Engineer: The target is single-stranded DNA-binding protein from Lactobacillus.

Target sequence: MVNKVTLTGFLASDPEKMFKDGCWSYTRMAVRCDEVIAECITTNLRVSDLLRTIQRGDPITIKGSLTNDYRVQVNWVTSPKFKYRRVPDNVQDIDDVWWD

Starting minibinder: MSDRDLEELAKFVLRQLKKGREPDISDMFGGSRRRFRRFKKHYKKLVDEASPEDKKKGKRYFYYLYKSLFQ

Here is the predicted structure of the unmutated complex.
């Protein structure tokens, strides 16, 4: 049986840490993909740490699985906010490519 | 991805460029040339309305995004 969810879209809410008995239990957020808003949670510490750097409106890709209550349990996340490129300064021929 | 999403992505890029950051959005297109071309339409509209400095940054960023996807 296969239970895999991959969504590429935008955060619909700021990630929120949830606590039980004063201890972190999970992090929750909503992800909008087209007309669908998926309620997501993660108990993965690395995923939760990465989510601290993104906010509502930021682009995101998540991977996980559906739970019994129809939320997505996220075990992998990435974002354009985690990856930056180095753009060379020696650019003279920009106009011959990008508008055609 | 809807045109609304592509416009939001274009706005996100310009906000990041204004902060001196050049985000890598290559994976947002899922290998779709059509999605990239629709993105260009929204991105170009915003860049054409920008200040001369932001316009220069926006064109440079797009050139290297294009190269990363098609080179």
């Amino acid at each position: 049986m296969v239970n895999k969810v991959t969504l590429t879209g935008f955060l619909a809410s700021d990630p929120e840490k949830m606590f039980k008995d004063g201890c972190w239990s999970y992090t929750r957020m909503a992800v909008r993909c087209d007309e669908v808003i998926a309620e997501c949670i993660t108990t993965n510490l690395r995923v939760s740490d990465l989510l601290r750097t993104i906010q509502r409106g930021d682009p995101i890709t998540i991977k996980g699985s559906l739970t019994n209550d129809y939320r997505v349990q996220v075990n992998w996340v990435t974002s354009p906010k985690f990856k930056y490129r180095r753009v060379p300064d020696n650019v003279q021929d920009i106009d011959d490519v990008w508008w055609d | 991805m809807s045109d609304r999403d592509l416009e939001e992505l274009a706005k996100f890029v310009l906000r990041q460029l204004k902060k001196g950051r050049e985000p890598d959005i290559s994976d947002m297109f899922g290998g779709s040339r059509r999605r990239f071309r629709r993105f260009k339409k929204h991105y170009k509209k915003l860049v054409d309305e920008a200040s001369p400095e932001d316009k220069k940054k926006g064109k440079r960023y797009f050139y290297y995004l294009y190269k990363s996807l098609f080179q």

Analyst: All structures and effects on binding here are computed, so they are plausible guesses rather than measurements.

Engineer: Do L9N and K44R together strengthen binding to the target?

Analyst: No, predicted binding gets weaker. In the starting design, binder L9 rests on target P59 and binder K44 on target W99. The variant cannot be placed reliably. Replacing a greasy leucine with polar asparagine may be the cost, but this pair does not separate the edits.

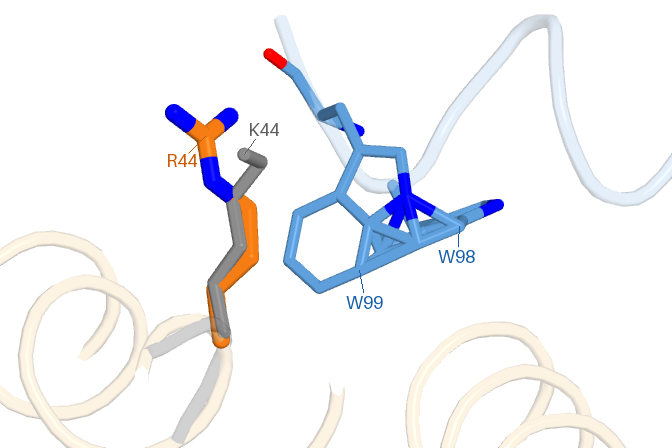
K44R overlaid on the earlier pose, with the old side chain gray, the new one orange and target W98 and W99 blue. Each close-up shows one of several predicted models, with close polar atoms joined by dashes; the discussion ignores those that don't recur across predictions.

Engineer: Is binding impaired by F12R?

Analyst: Yes, it is predicted to be badly impaired. Binder F12 lies against target P59, P80 and K81, and with arginine no dependable pose emerges. Proline rings make good partners for an aromatic face, which a flexible, charged side chain probably cannot replace.

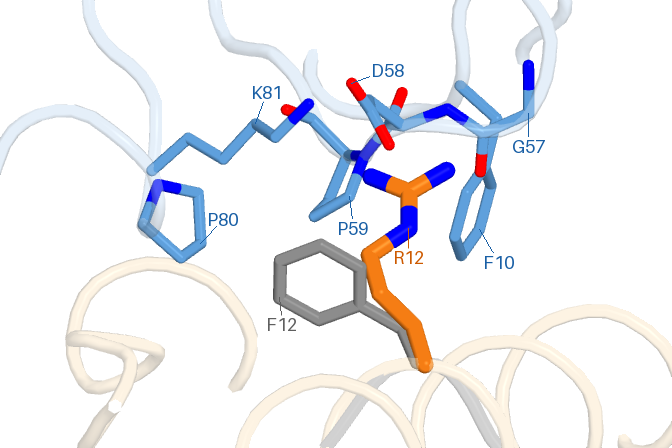
F12R overlaid on the earlier pose, near target P59, P80 and K81.

Engineer: How does K44A alter the interaction?

Analyst: It leaves the modelled interaction essentially unaltered. Alanine still touches target W99, suggesting that lysine's length and charge add little. The starting design remains the current lead.

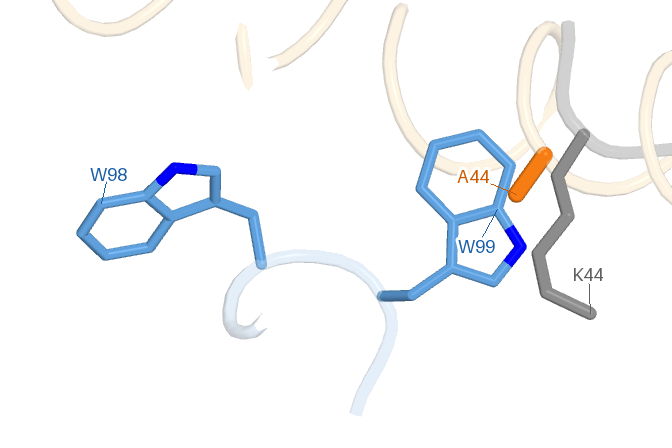
K44A beside target W98 and W99.

Engineer: Do D5N and L9R strengthen binding?

Analyst: No, binding is expected to weaken, and the pose becomes uncertain. Binder D5 touches target F10 and forms a salt bridge with target R32, which neutral asparagine cannot do. L9R puts a charge where leucine meets target P59. Either edit could be responsible.

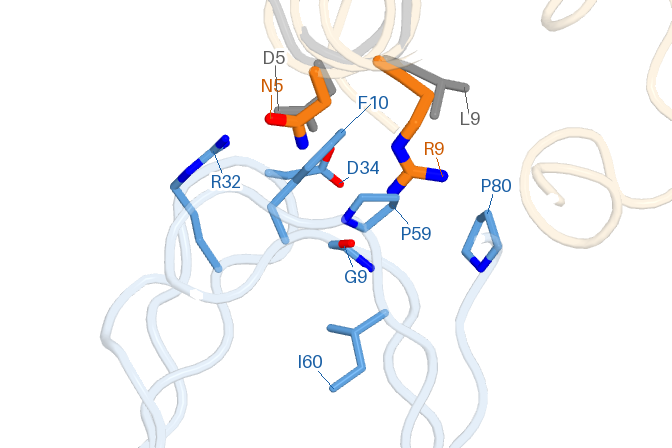
D5N and L9R overlaid on the earlier pose, near target F10, R32 and P59.

Engineer: Is binding impaired by K44R alone?

Analyst: No, predicted binding is preserved, and the edit is not kept. Arginine stays on target W99 and adds a hydrogen bond to the backbone of target D100, while binder Y64 loses touch with target V91. This points to L9N as the likelier problem in their earlier pairing.

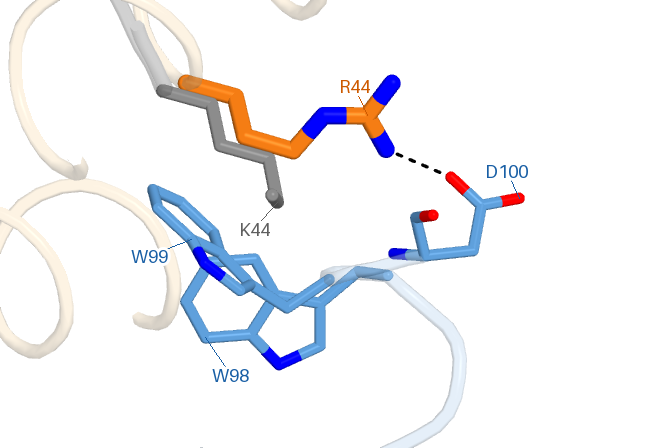
K44R with target W98, W99 and D100.

Engineer: State how K44R with Y66M alters the interaction.

Analyst: The computed interaction is about the same. Binder Y66 has no steady partner, whereas methionine reaches target W98. The arginine touches target W99 and D100, bonding to the W99 backbone. The added contacts bring no evident gain, so the current lead stands.

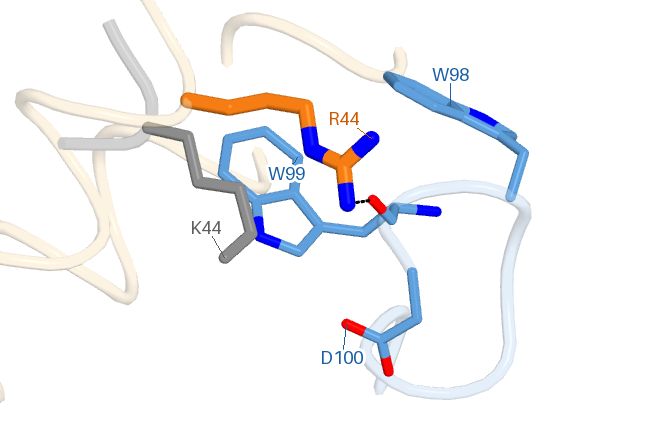
K44R near target W98, W99 and D100.

Engineer: Do F12A and K44Q strengthen binding?

Analyst: No, predicted binding gets much weaker, with no trustworthy placement. Binder position 44, beside target W99, has tolerated alanine and arginine, so suspicion falls on F12A. Like arginine, alanine offers no aromatic ring to cover target P59 and P80.

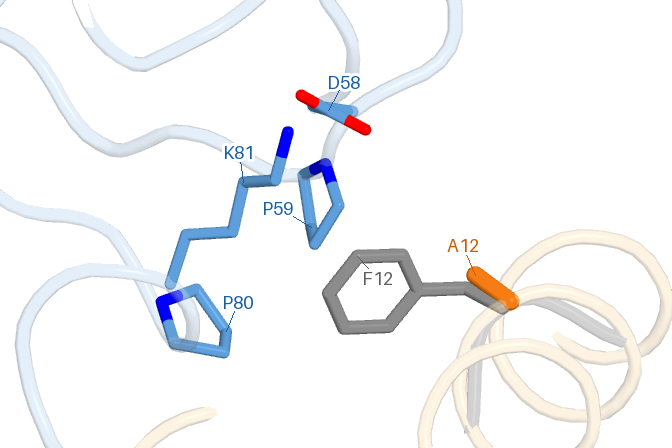
F12A overlaid on the earlier pose, near target P59, P80 and K81.

Engineer: Is binding impaired by Y64H?

Analyst: Not at all; it is predicted to be greatly enhanced, and this variant becomes the current lead. Tyrosine lies against target V87, P88 and V91, while histidine only grazes target R85, which hardly explains the gain.

Elsewhere, binder G20 gains a backbone hydrogen bond with target V87, and binder E22 trades its bond to V87 for a salt bridge with target R85. Binder D24 and S26 lose their links to R85. The smaller ring may let the binder's strand pair more fully with the target's.

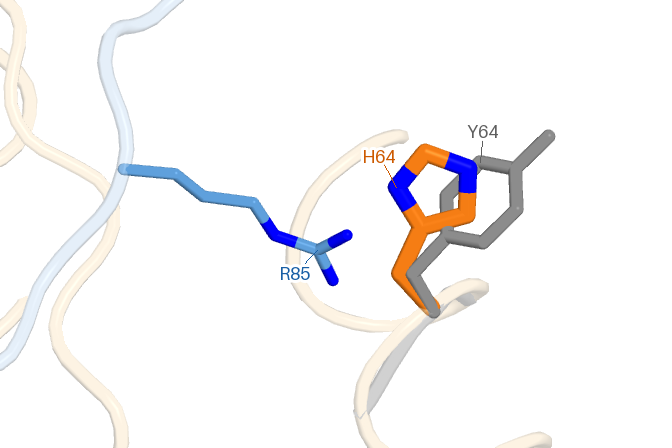
Y64H beside target R85, with the old binder overlaid on the new pose.

Engineer: How do L9K and D27N alter the interaction?

Analyst: The modelled interaction is sharply diminished, and the pose is unresolved. Binder D27 only brushes target T8 and T61 beforehand. Every variant with a polar or charged replacement for binder L9 has fared worse, which suggests a need for a nonpolar residue, though none changes it alone.

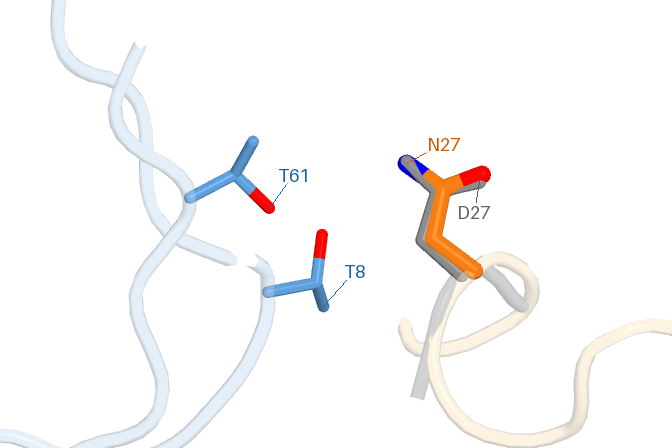
D27N overlaid on the earlier pose, near target T8 and T61.

Engineer: Do E22S and Y43L strengthen binding?

Analyst: No, expected binding gets far weaker. Serine keeps the backbone bond to target R85 but loses glutamate's salt bridge and its contact with target V87. Leucine loses the tyrosine's contact with target W99. The bond from binder G20 to target V87 also disappears, so the damage could come from either site.

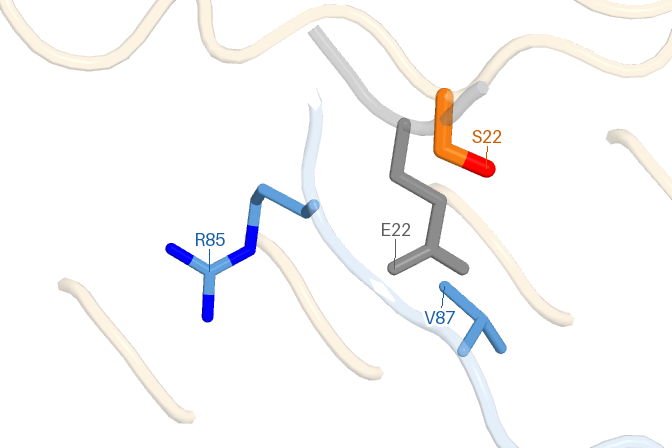
E22S with target R85 and V87.

Engineer: Is binding impaired by D5W?

Analyst: Yes, severely in the prediction. Tryptophan still touches target F10, but the salt bridge to target R32 is gone, as is binder M1's backbone bond to target D34. New packing elsewhere does not compensate, so charge pairing seems more useful here than bulk.

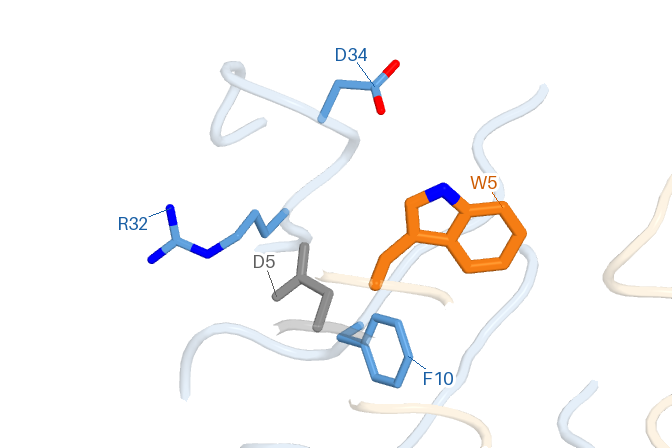
D5W with target F10, R32 and D34.

Engineer: State how K40R with K56G alters the interaction.

Analyst: The predicted interaction is greatly diminished. Either side chain at binder position 40 only skims the area around target W99. Glycine removes binder K56's contact with target D93 and may loosen its helix. At the strand, binder G20 loses its bond to target V87 and binder E22 its salt bridge to target R85, undoing gains that came with Y64H.

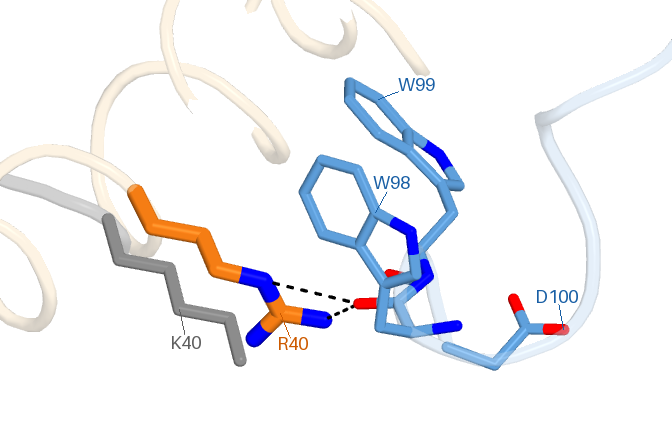
K40R near target W98, W99 and D100.

Engineer: Do M1K and E22D strengthen binding?

Analyst: No, computed binding is much weaker, and no reliable arrangement appears. In the current lead, binder M1 touches target F10, and binder E22 meets target R85 and V87. Aspartate keeps the charge but may be too short, while lysine may suit the F10 ring less well than methionine.

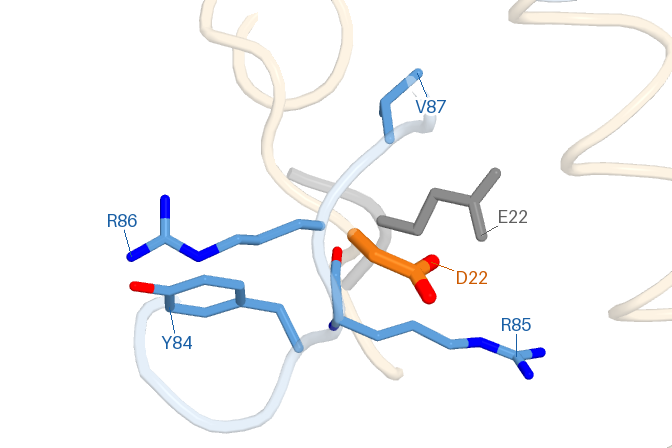
E22D overlaid on the earlier pose, near target Y84, R85, R86 and V87.

Engineer: Is binding impaired by D27E with K44R?

Analyst: No, it is predicted to be preserved, and neither edit is carried forward. Like aspartate, glutamate only brushes target T8 and T61, now also grazing T78 and K83. Arginine keeps the contact with target W99, so little changes at either site.

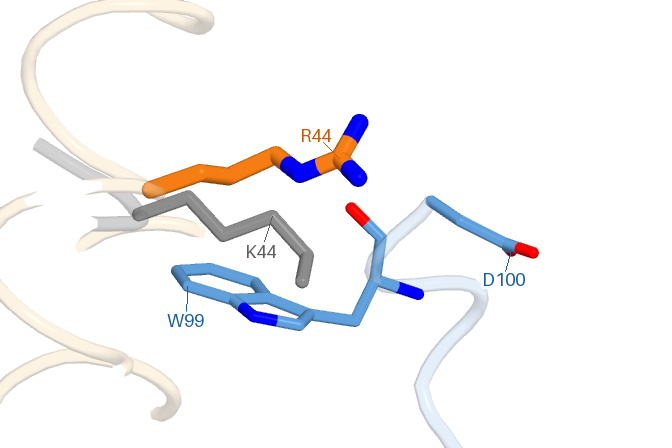
K44R beside target W99 and D100.

Engineer: How do M28F and E53S alter the interaction?

Analyst: The modelled interaction is enhanced, and both edits join the current lead. Phenylalanine keeps methionine's contacts with target T8, G9, F10 and P59 and adds P80. Binder position 53 has no steady target contact before or after, so a ring filling this largely nonpolar patch is the likelier cause, though it is not isolated.

Binder D27 also gains a hydrogen bond to target T61, and binder K56 a salt bridge to target D93, while binder L9 leaves target P59.

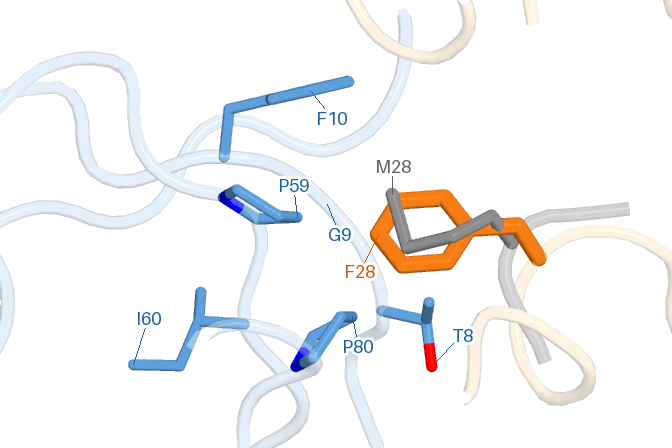
M28F among target T8, G9, F10, P59 and P80.

Engineer: Do E8Y and D27L strengthen binding?

Analyst: Yes, they strengthen predicted binding, making this variant the current lead. Tyrosine gives up glutamate's salt bridge with target R32 but stays on target F10 and reaches target G57, bonding to its backbone. Leucine replaces the hydrogen bond to target T61 with a nonpolar contact. Both may extend the packing around binder F28, and neither can take sole credit.

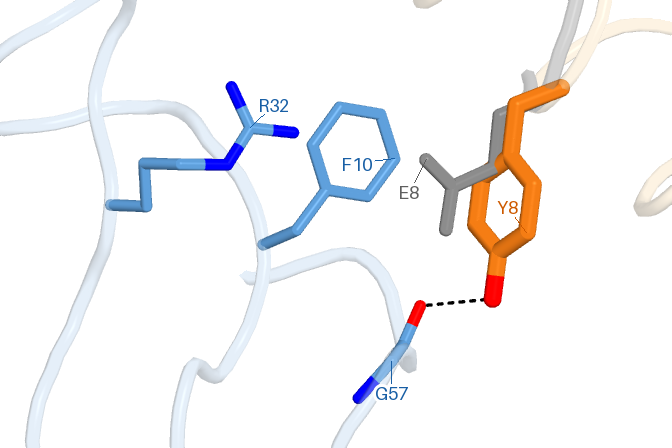
E8Y with target F10, R32 and G57.

Engineer: Is binding impaired by R60F?

Analyst: No, expected binding is preserved, and the current lead stays. Phenylalanine keeps arginine's contacts with target P88 and V91, adds target I94 and removes a positive charge near target R85. That looks favorable, so the contacts do not explain the lack of gain.

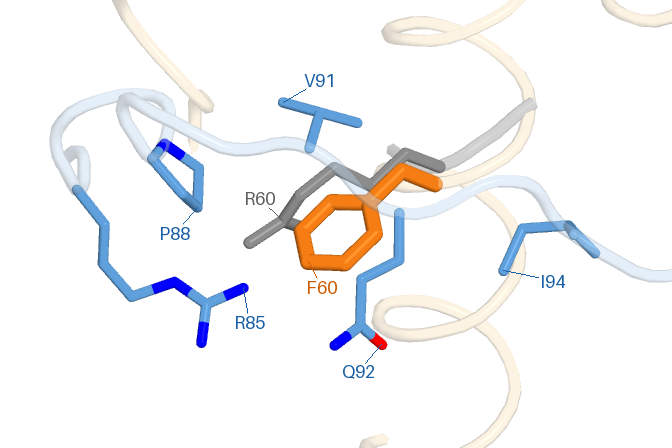
R60F near target R85, P88, V91 and I94.

Engineer: State how F62N with H64S alters the interaction.

Analyst: The predicted interaction is diminished. Binder F62 lies against target W98 and W99, whereas asparagine keeps only W98 and bonds to the backbone of target D93. Serine hydrogen-bonds to target R85, which histidine only grazes, and binder R60 loses target P88. The new polar bonds may not repay the lost packing, but either edit could be at fault.

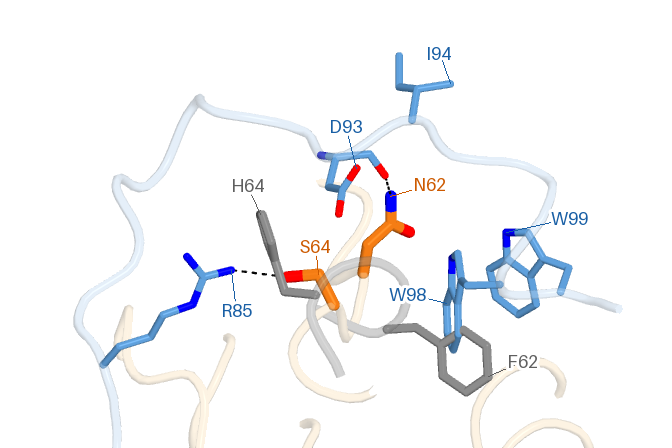
F62N and H64S near target R85, D93, W98 and W99, with the old binder overlaid on the new pose.

Engineer: Which design is best overall?

Analyst: The one carrying E8Y, D27L, M28F, E53S and Y64H. It is predicted to bind far better than the starting design, and its modelled interface is confident.

Its sequence: MSDRDLEYLAKFVLRQLKKGREPDISLFFGGSRRRFRRFKKHYKKLVDEASPSDKKKGKRYFYHLYKSLFQ

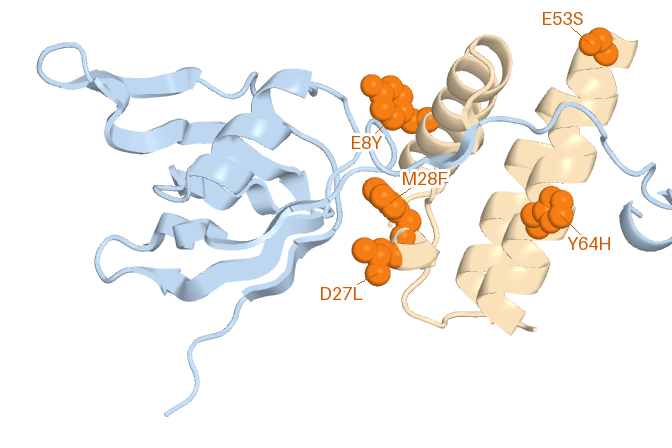
The final complex, with the target pale blue, the binder pale orange and the side chains that differ from the start as orange spheres.

Engineer: What does this target want from a binder?

Analyst: The predictions favor aromatic cover for the patch around target F10, P59 and P80, supplied by binder F12 and F28. Binder Y8 and L27 help as a pair at its edges, and binder position 5 appears to need an acid facing target R32.

They also favor backbone pairing of binder G20, E22 and D24 with target V87, R85 and K83, with glutamate retained at binder position 22 and histidine rather than tyrosine at 64. Target W98 and W99 seem best served by keeping the rings of binder Y43 and F62, while binder position 44 accepts several side chains and 60 accepts phenylalanine.

The predictions argue against removing the ring at binder position 12 or the acid at 5. On the less certain evidence of paired edits, they also disfavor polar or charged residues at 9, shorter side chains at 22 and glycine in the helix at 56.